Q: What is the target here, and what binder do the steps begin from? The two sequences are these.
Target: MTGMDLTPEQGATLQVLLRRFLPGVTVWAYGSRVKGTARPYSDLDLMVFTTPAQSSLVSELREALDESNLPFLVDVLVWDDLPASFHRNIEEKYAVVQEGNENQR
Starting binder: QVQLVESGGGLVQAGGSLRLSCAASGRTSSINTMGWFRQAPGKEREFVAVVYIFSGSIDYAHSVKGRFTISRDNAKNTVYLQMNSLKPEDTAVYYCAVKLLTEDGDLYRYWGQGTQVTVSS

A model of the two together, with the target as the first chain:
């Protein structure tokens, strides 16, 4: 989880939950923790590339993250819910947290 | 940059209903989500419900599905939480929250001051 200002244990917790709830789904981190402006309690901002059929999995992931030992809120946004202007801002600086297999696989 | 005003909290018996509202003012054009969180004494703040402004998609915490309904008035930048079949475990301070996109591409969450909901048995 390099470049996200997370401890190794925090990164491992995140990876376990993402693989459990969103296997094979592309996930990016963005925002202050990727830009180097985060404080210890800053949110972790995640972007998930889920389909509408996966909306319950996103809800379950949010609940699991909220119940985890992470000391900050994890905000999970869905890429396809956002307008193109929002996409452009995020595409300027993000980190890949999980590589998906929905493209070309 | 955004001010949030919650209302509608109070004391209600188990099985009863309350309707919360939250009006957003200020820099509202970049709001991405509007929603509700709650915090019971001695517990962490937890997600309750959210509406995604651009898609209209809605999401609920598992513990409130089927009992709570989030809705909004687009013209007034106001979000509502209709809470039915209330249980004592729903007792908490309920916070309105919005996230908006800054010019730097960050999402910041802004919180209201909270409104107390108390459900007696």
């Amino acid at each position: 989880m390099t470049g996200m200002d997370l401890t190794p244990e925090q990164g491992a917790t995140l990876q376990v939950l993402l693989r459990r709830f969103l296997p094979g789904v592309t996930v990016w981190a963005y925002g202050s923790r990727v830009k180097g402006t985060a404080r210890p309690y800053s949110d972790l901002d995640l972007m998930v590339f889920t389909t509408p059929a996966q909306s319950s999995l996103v809800s379950e992931l949010r609940e699991a993250l909220d119940e985890s030992n992470l000391p900050f809120l994890v905000d999970v946004l869905v890429w396809d819910d956002l307008p193109a202007s929002f996409h452009r801002n995020i595409e300027e600086k993000y980190a890949v947290v999980q590589e998906g297999n929905e493209n070309q696989r | 940059q955004v001010q949030l005003v919650e209302s509608g909290g109070g004391l209600v018996q188990a099985g009863g209903s309350l309707r919360l509202s939250c009006a957003a003012s200020g820099r509202t054009s970049s709001i991405n989500t509007m929603g509700w969180f709650r915090q019971a004494p001695g517990k962490e703040r937890e997600f309750v419900a959210v509406v995604y402004i651009f898609s209209g998609s809605i999401d609920y915490a598992h513990s409130v599905k089927g009992r709570f309904t989030i809705s909004r008035d687009n013209a007034k930048n106001t979000v509502y939480l209709q809470m039915n079949s209330l249980k004592p475990e729903d007792t908490a301070v309920y916070y309105c929250a919005v996230k908006l996109l800054t010019e730097d591409g960050d999402l910041y969450r802004y919180w209201g001051q909270g409104t107390q909901v108390t459900v007696s048995s």

A: The target is a nucleotidyltransferase domain-containing protein from Pseudomonadota, and the binder is a nanobody, numbered here straight along its chain. Every structure and every effect on binding discussed here comes from a prediction model's view of the interface, not from a laboratory measurement.

Q: What does the site on the target look like?

A: It mixes two characters. One part is acidic, with D43, D45 and D75; in this enzyme family, such acids typically hold catalytic metal ions. Around it lie nonpolar and aromatic residues, including L73, L77, L82, P83, F86 and I90, while R62 and K35 add positive charge. In the starting model, the binder's K99 and R109 pair with the acids, its Y52 and D59 meet R62, its D106 pairs with K35, and its N32, F54 and L101 rest on the nonpolar surface.

Q: The first step is D to L at position 59, in CDR2. What does it do to the strength of the complex?

A: It strengthens it greatly, by prediction, so L59 enters the parent sequence. D59 forms a salt bridge with the target's R62 and a hydrogen bond to its S59. L59 gives up both and lies against R62 and E63 instead, while the binder's N32 gains contact with L77 and its F47 with D66. Perhaps a larger, nonpolar side chain simply covers this surface better than a small charged one.

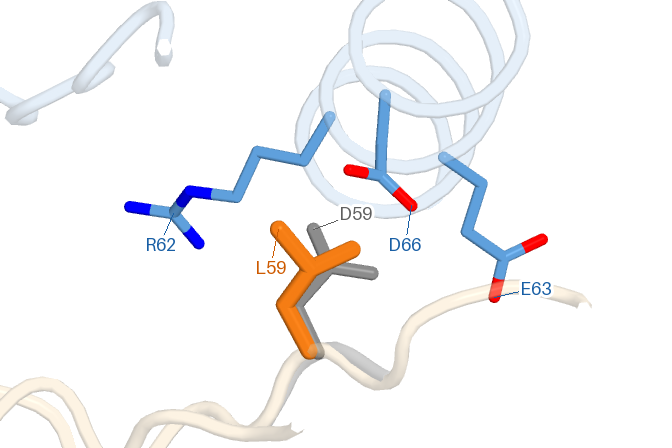
D59L, with the old side chain in gray, the new one in orange and the target's R62, E63 and D66 in blue. Dashes in these pictures mark polar contacts in a single prediction; only those that persist from model to model count as bonds in the text.

Q: Next is Y to K at position 52, also in CDR2. How does it alter the interaction between binder and target?

A: The interaction is predicted to be much diminished, and the parent sequence stands. Y52 packs against the target's R62 and L77 and hydrogen-bonds to D75. With K52 the model finds no placement it trusts, so there are no new contacts to read. A likely reason is that lysine loses the aromatic ring and brings a second positive charge near R62.

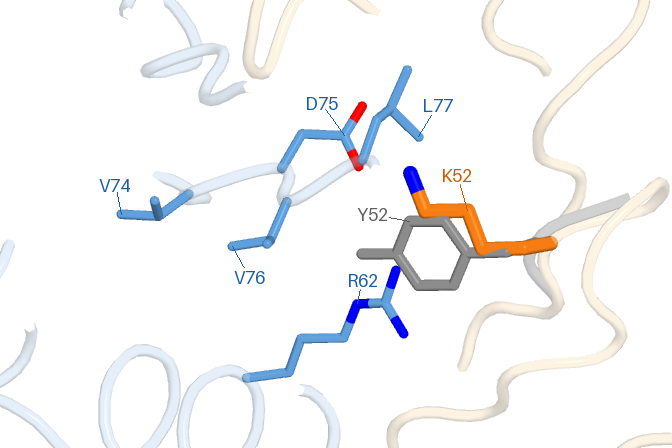
Y52K, shown with the target's R62, V74, D75, V76 and L77.

Q: Assuming a variant with S to R at position 57 were built, would it beat the parent sequence at binding?

A: Probably not; it is expected to fall far short, and S57 stays. This CDR2 serine makes only light contact with the target's R62. Once arginine replaces it, the predicted complex loses any dependable arrangement. Arginine is much larger and carries the same charge as R62, which may be why.

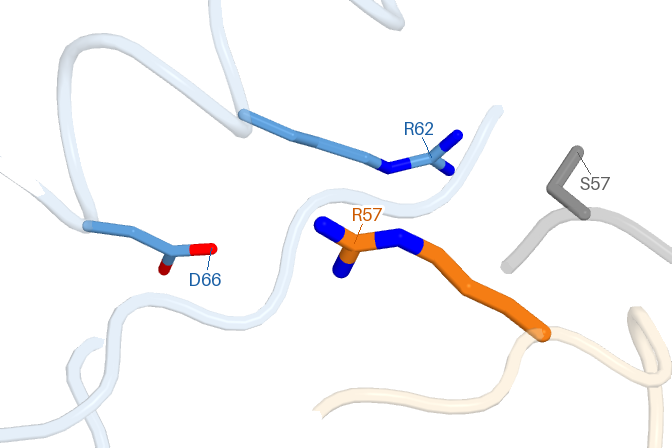
S57R, shown with the target's R62 and D66.

Q: Now two replacements together, Y to H at position 52 and L to D at position 59. Is their effect on affinity positive, negative or null?

A: Negative, and strongly so in the prediction; neither is kept. Y52 and L59 both lie on the target's R62, with Y52 also reaching L77 and D75, and L59 reaching E63. The variant has no reliable modelled pose. Both changes shrink nonpolar contact area, a plausible cause, but the pair cannot show which matters more.

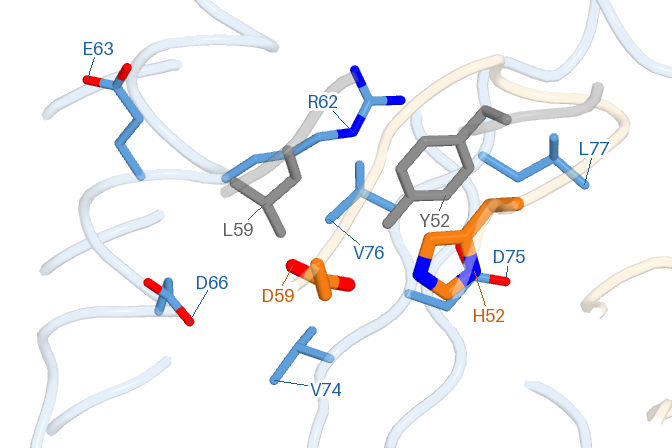
Y52H and L59D, shown with the target's R62, E63, D66, V74, D75, V76 and L77.

Q: Take Y to F at position 52 alone. Rank it against the parent sequence: which binds the target more strongly?

A: Neither; the two are predicted to be about equal, so Y52 remains. Phenylalanine keeps the ring but lacks the hydroxyl, and the hydrogen bond to D75 goes. The modelled pose shifts: F52 rests on the target's L73 and D75, and the binder's S55 now hydrogen-bonds to D75. Contacts from N32 to L77 and from F47 to D66 disappear. Retaining an aromatic ring may be what keeps this change tolerable.

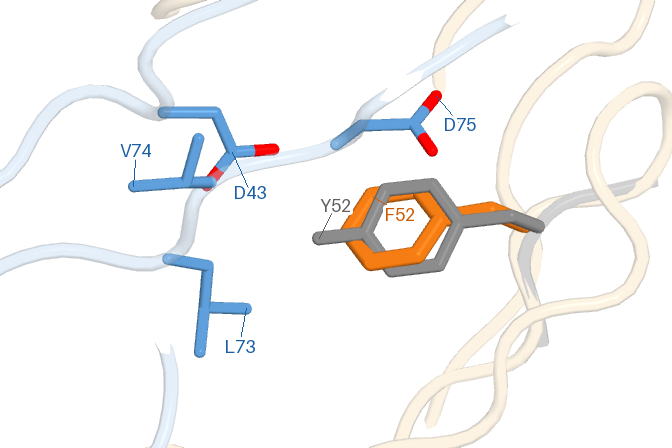
Y52F, shown with the target's D43, L73, V74 and D75.

Q: The next step is N to V at position 32, in CDR1. What does it do to the strength of the complex?

A: It strengthens it, according to the prediction, and V32 joins the parent sequence. N32 packs against the target's L77; V32 keeps that contact and adds F86. The inference is simple: a nonpolar side chain suits these nonpolar neighbors better than a polar amide.

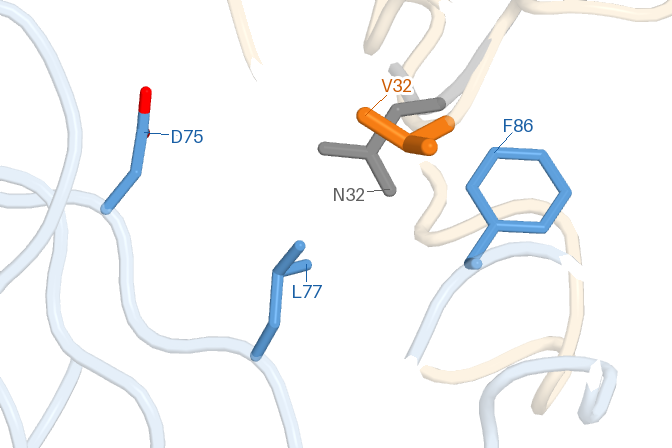
N32V, shown with the target's D75, L77 and F86.

Q: Two CDR3 replacements follow, L to D at position 101 and G to H at position 105. How do they alter the interaction?

A: They diminish it severely in the prediction, and both are dropped. L101 packs on the target's F86 and I90, while G105 lightly touches K35 and N89. In the variant, neither position has a contact the model can vouch for. A charged aspartate is a poor match for F86 and I90, which may contribute, though the histidine's share stays unknown.

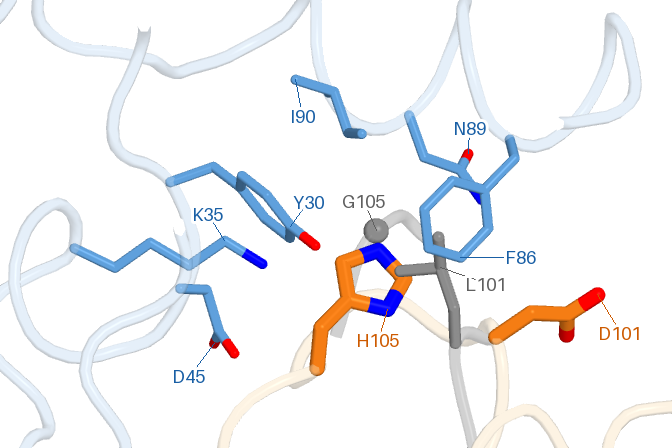
L101D and G105H, shown with the target's Y30, K35, D45, F86, N89 and I90.

Q: Assuming a variant with T to P at position 102 and E to P at position 103 were built, would it beat the parent sequence?

A: Most likely, yes: it is predicted to bind better, and both prolines are carried forward. T102 and E103 only graze the target's N89. Afterward, the backbones of P102 and G105 each hydrogen-bond to N89, while P103 still makes only slight contact, now with S85 as well. The new backbone bonds may explain the gain, but it cannot be divided between the two prolines.

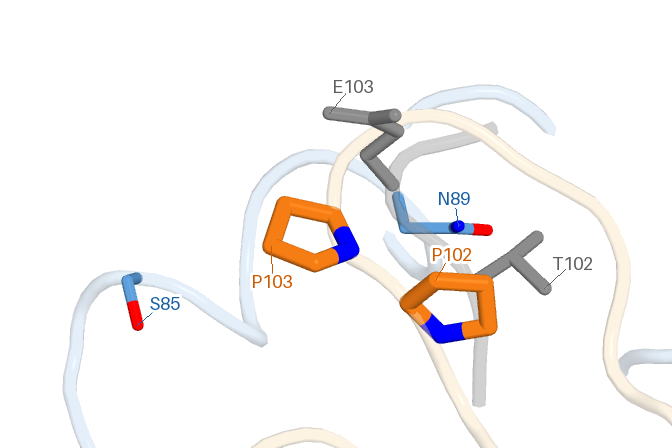
T102P and E103P, shown with the target's S85 and N89.

Q: Is the effect of F to R at position 54, in CDR2, positive, negative or null for affinity?

A: Negative, by a wide predicted margin, so F54 stays. It packs on the target's L82, P83 and F86. R54 keeps only P83 and adds D81, and the binder's V32 loses F86. Y52 gains a hydrogen bond to D75, which evidently does not compensate. Charge replacing an aromatic ring on a nonpolar patch is the probable trouble.

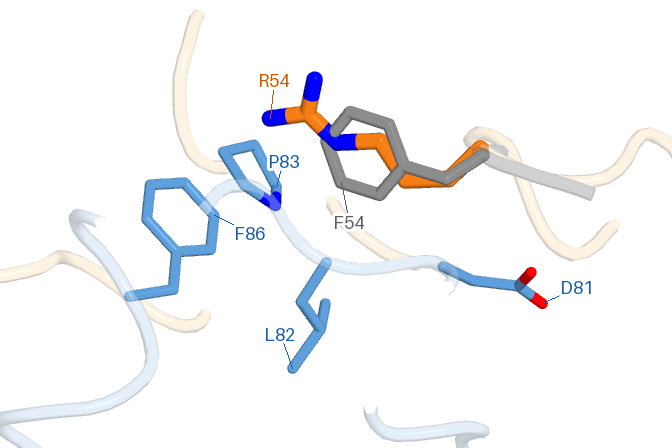
F54R, shown with the target's D81, L82, P83 and F86.

Q: Next come Y to W at position 52 and P to A at position 102. Which is the stronger binder, this variant or the parent sequence?

A: The parent sequence is predicted to bind more strongly, and it carries on unchanged. W52 still packs on the target's R62 and bonds to D75 and the backbone of V76, but leaves L77. A102 loses the backbone bond to N89, as does G105, and R109 loses its salt bridge with D75. D104 and D106 gain contacts around K35. Losing the N89 bonds may hurt, yet the two replacements cannot be separated.

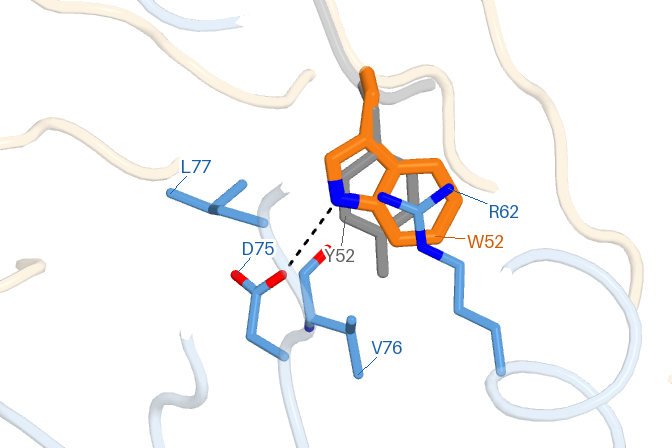
Y52W, shown with the target's R62, D75, V76 and L77.

Q: What does Y to R at position 52 do to the strength of the complex?

A: It weakens it drastically in the prediction, and Y52 is retained. The tyrosine's packing on the target's R62 and L77 is replaced by no pose worth trusting. As with lysine, a positive charge facing R62 and the loss of the ring are the likely reasons.

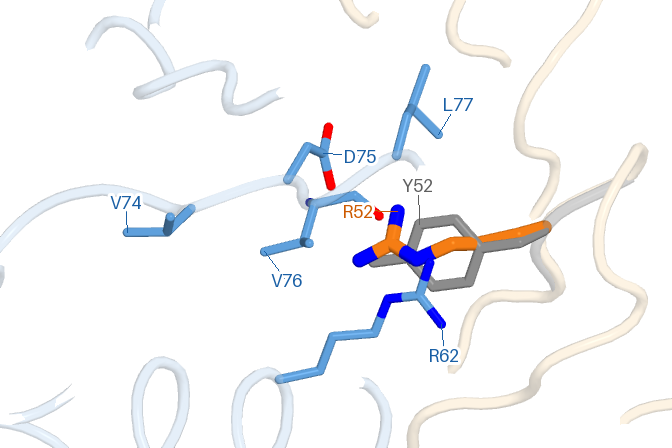
Y52R, shown with the target's R62, V74, D75, V76 and L77.

Q: Now Y to Q at position 52 together with L to D at position 59. How does the pair alter the interaction?

A: The interaction is much diminished, by prediction, and neither change is adopted. Q52 makes only glancing contacts with the target's R62, V76, L77 and D81. D59 does form a salt bridge with R62 and a hydrogen bond to the target's own S59, but the binder's F54 loses L82. Those polar bonds apparently fail to make up for the lost nonpolar packing, though the blame cannot be split.

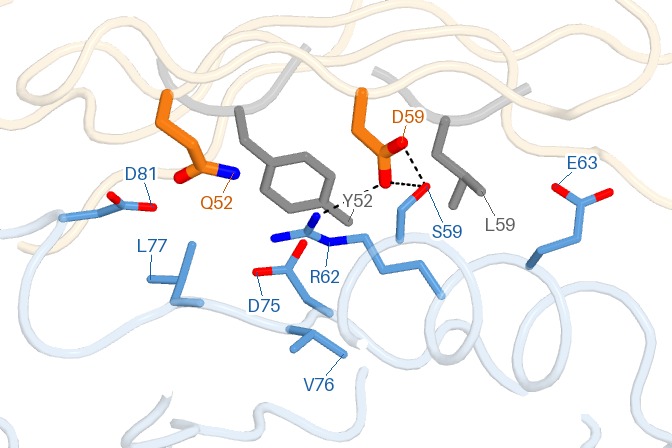
Y52Q and L59D, shown with the target's S59, R62, E63, D75, V76, L77 and D81.

Q: Would S to T at position 57, if built, beat the parent sequence at binding?

A: Probably not; it is expected to fall short, and S57 holds its place. Serine brushes the target's R62, and threonine brushes R62 and S59. Those contacts hardly differ, so they do not explain the loss. Threonine's extra bulk is one possibility.

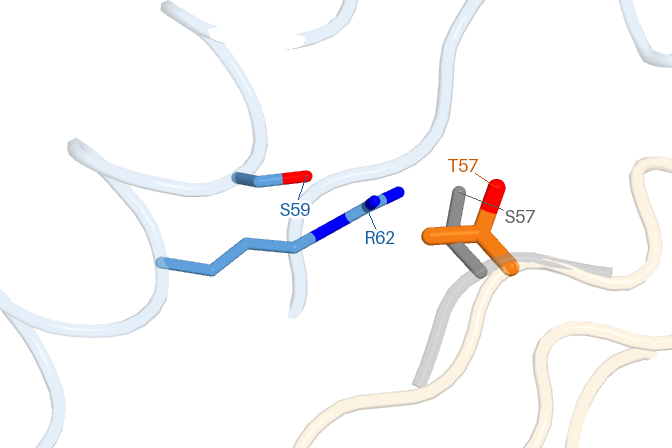
S57T, shown with the target's S59 and R62.

Q: Is the effect of D to E at position 106, in CDR3, positive, negative or null?

A: Null, or close to it, in the prediction, and D106 is kept. D106 forms a salt bridge with the target's K35, whereas E106 has the same charge on a longer side chain but no lasting contact. This salt bridge therefore seems to add little to the predicted binding.

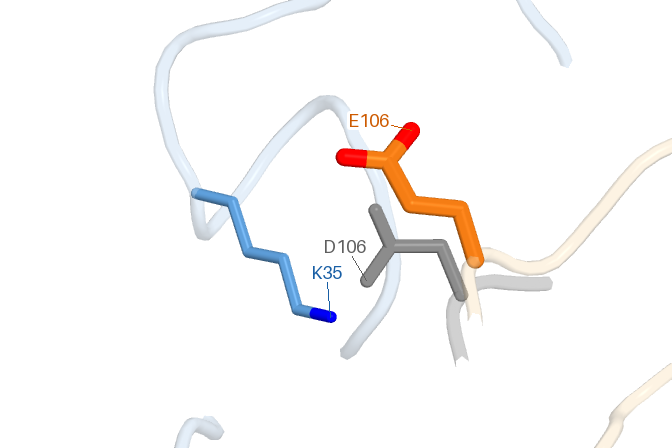
D106E, shown with the target's K35.

Q: Rank F to E at position 54 plus S to D at position 57 against the parent sequence. Which binds more strongly?

A: The parent sequence, by a large predicted margin, so both replacements are discarded. E54 abandons the target's L82, P83 and F86 for D81, and V32 loses F86. D57 gains a salt bridge with R62 and a hydrogen bond to the target's S59, without rescuing the variant. An acidic side chain in F54's nonpolar setting, beside the acidic D81, is a reasonable suspect, but the pair does not isolate it.

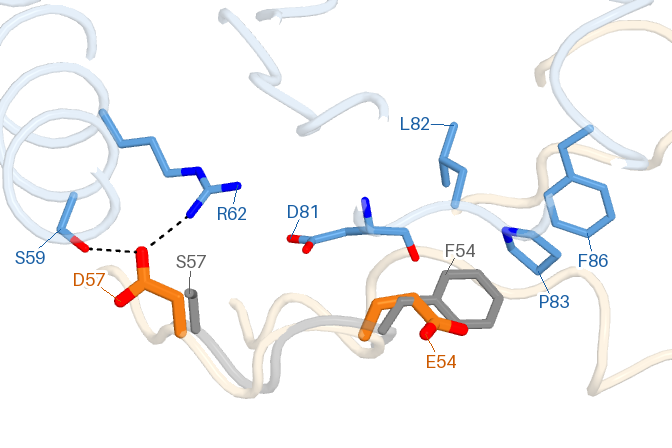
F54E and S57D, shown with the target's S59, R62, D81, L82, P83 and F86.

Q: What does P to E at position 103 do to the strength of the complex?

A: Nothing notable, as predicted, and P103 remains. Proline only skims the target's S85 and N89. E103 packs on S85 and hydrogen-bonds to it, yet this extra contact brings no visible benefit.

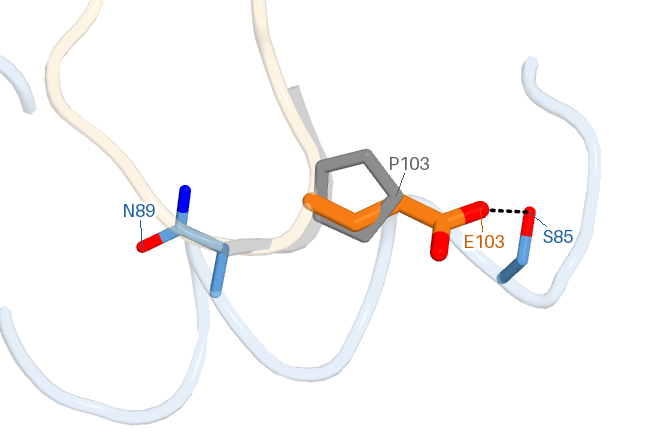
P103E, shown with the target's S85 and N89.

Q: And P to S at the same position, 103: how does it alter the interaction?

A: It leaves the predicted interaction essentially unaltered, and P103 again stays. S103 has the same light contacts with the target's S85 and N89. The position seems tolerant of quite different side chains.

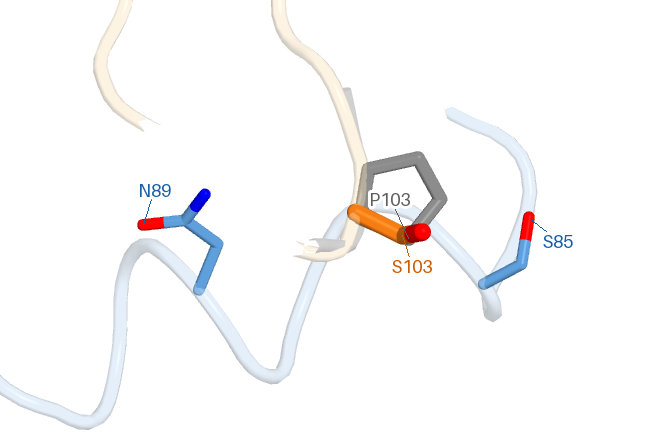
P103S, shown with the target's S85 and N89.

Q: Assuming F to I at position 54 and L to F at position 101 were built together, would they beat the parent sequence?

A: Probably not; the pair is predicted to fall far behind, and neither is kept. I54 holds the target's L82 but loses P83 and F86. F101 keeps Y30, F86 and I90 and adds L77, but loses N89. The backbone bonds from P102 and G105 to N89 vanish too. Both new side chains are nonpolar, so polarity is not the issue; a poorer fit of their sizes may be, with no way to say at which position.

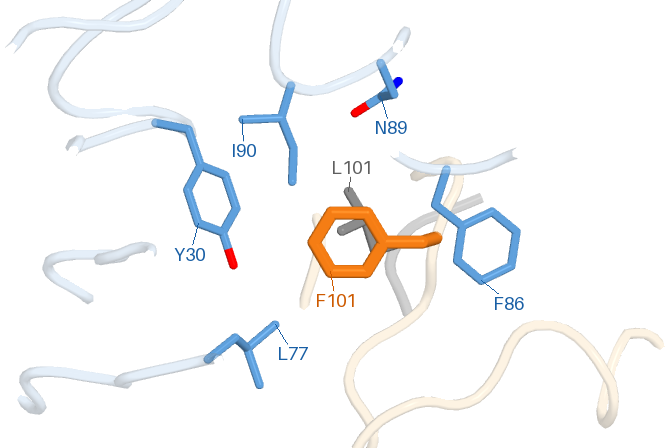
L101F, shown with the target's Y30, L77, F86, N89 and I90.

Q: The next step pairs L to A at position 100 with R to K at position 109, both in CDR3. Is the effect on affinity positive, negative or null?

A: Positive, by prediction, and both enter the parent sequence. Position 100 has no steady target contact before or after. R109 forms salt bridges with the target's D43 and D75; K109 keeps the positive charge and the bridge to D43 only, while Y52 gains a hydrogen bond to D75. That exchange may help, but the contacts do not fully explain the gain or assign it to either replacement.

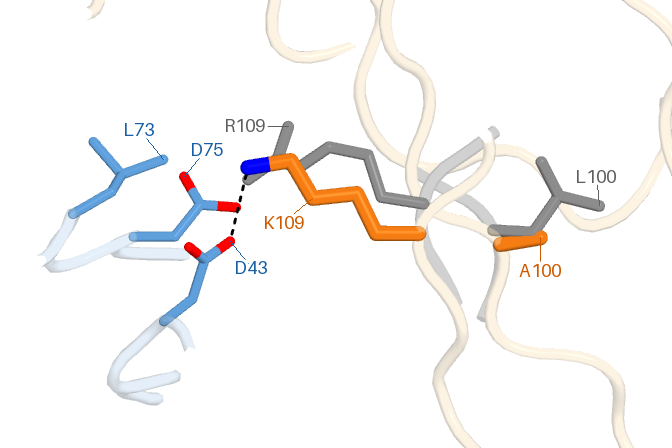
L100A and R109K, shown with the target's D43, L73 and D75.

Q: That is the last step. Which design is best overall?

A: The parent sequence as it now stands, carrying N32V, D59L, L100A, T102P, E103P and R109K. It is predicted to bind far better than the starting binder, with a confidently modelled interface.
Final binder: QVQLVESGGGLVQAGGSLRLSCAASGRTSSIVTMGWFRQAPGKEREFVAVVYIFSGSILYAHSVKGRFTISRDNAKNTVYLQMNSLKPEDTAVYYCAVKALPPDGDLYKYWGQGTQVTVSS

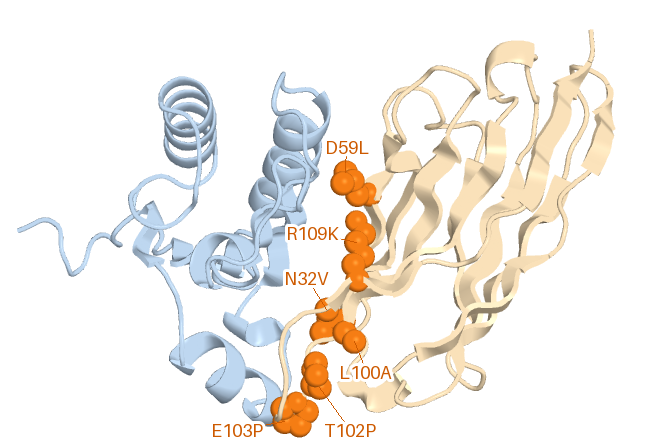
The whole final complex, with the target in pale blue, the binder in pale orange and the side chains that differ from the start as orange spheres.

Q: So what does this target want from a binder?

A: The predictions favor nonpolar side chains across the target's L77, L82, P83 and F86: valine at 32, phenylalanine at 54 and leucine at 101, though 101 is tested only in pairs. Position 52 favors an aromatic ring on R62 and L77. Tyrosine and phenylalanine come out even, tryptophan is tested only alongside P102A, and lysine and arginine fail on their own. Leucine suits 59 better than aspartate, despite the latter's salt bridge. Position 57 favors a small serine.

For the acidic pocket, positive charge at 99 and 109 fits D43, D45 and D75, although K99 is never varied. Near N89, backbone hydrogen bonds from 102 and 105 accompany the better designs, while 103 is permissive and 106 accepts either acid.

The main things to avoid are charge at 52 or 54 and bulk at 57. A new salt bridge or hydrogen bond is also no guarantee: several variants here gain one and are still predicted to bind worse.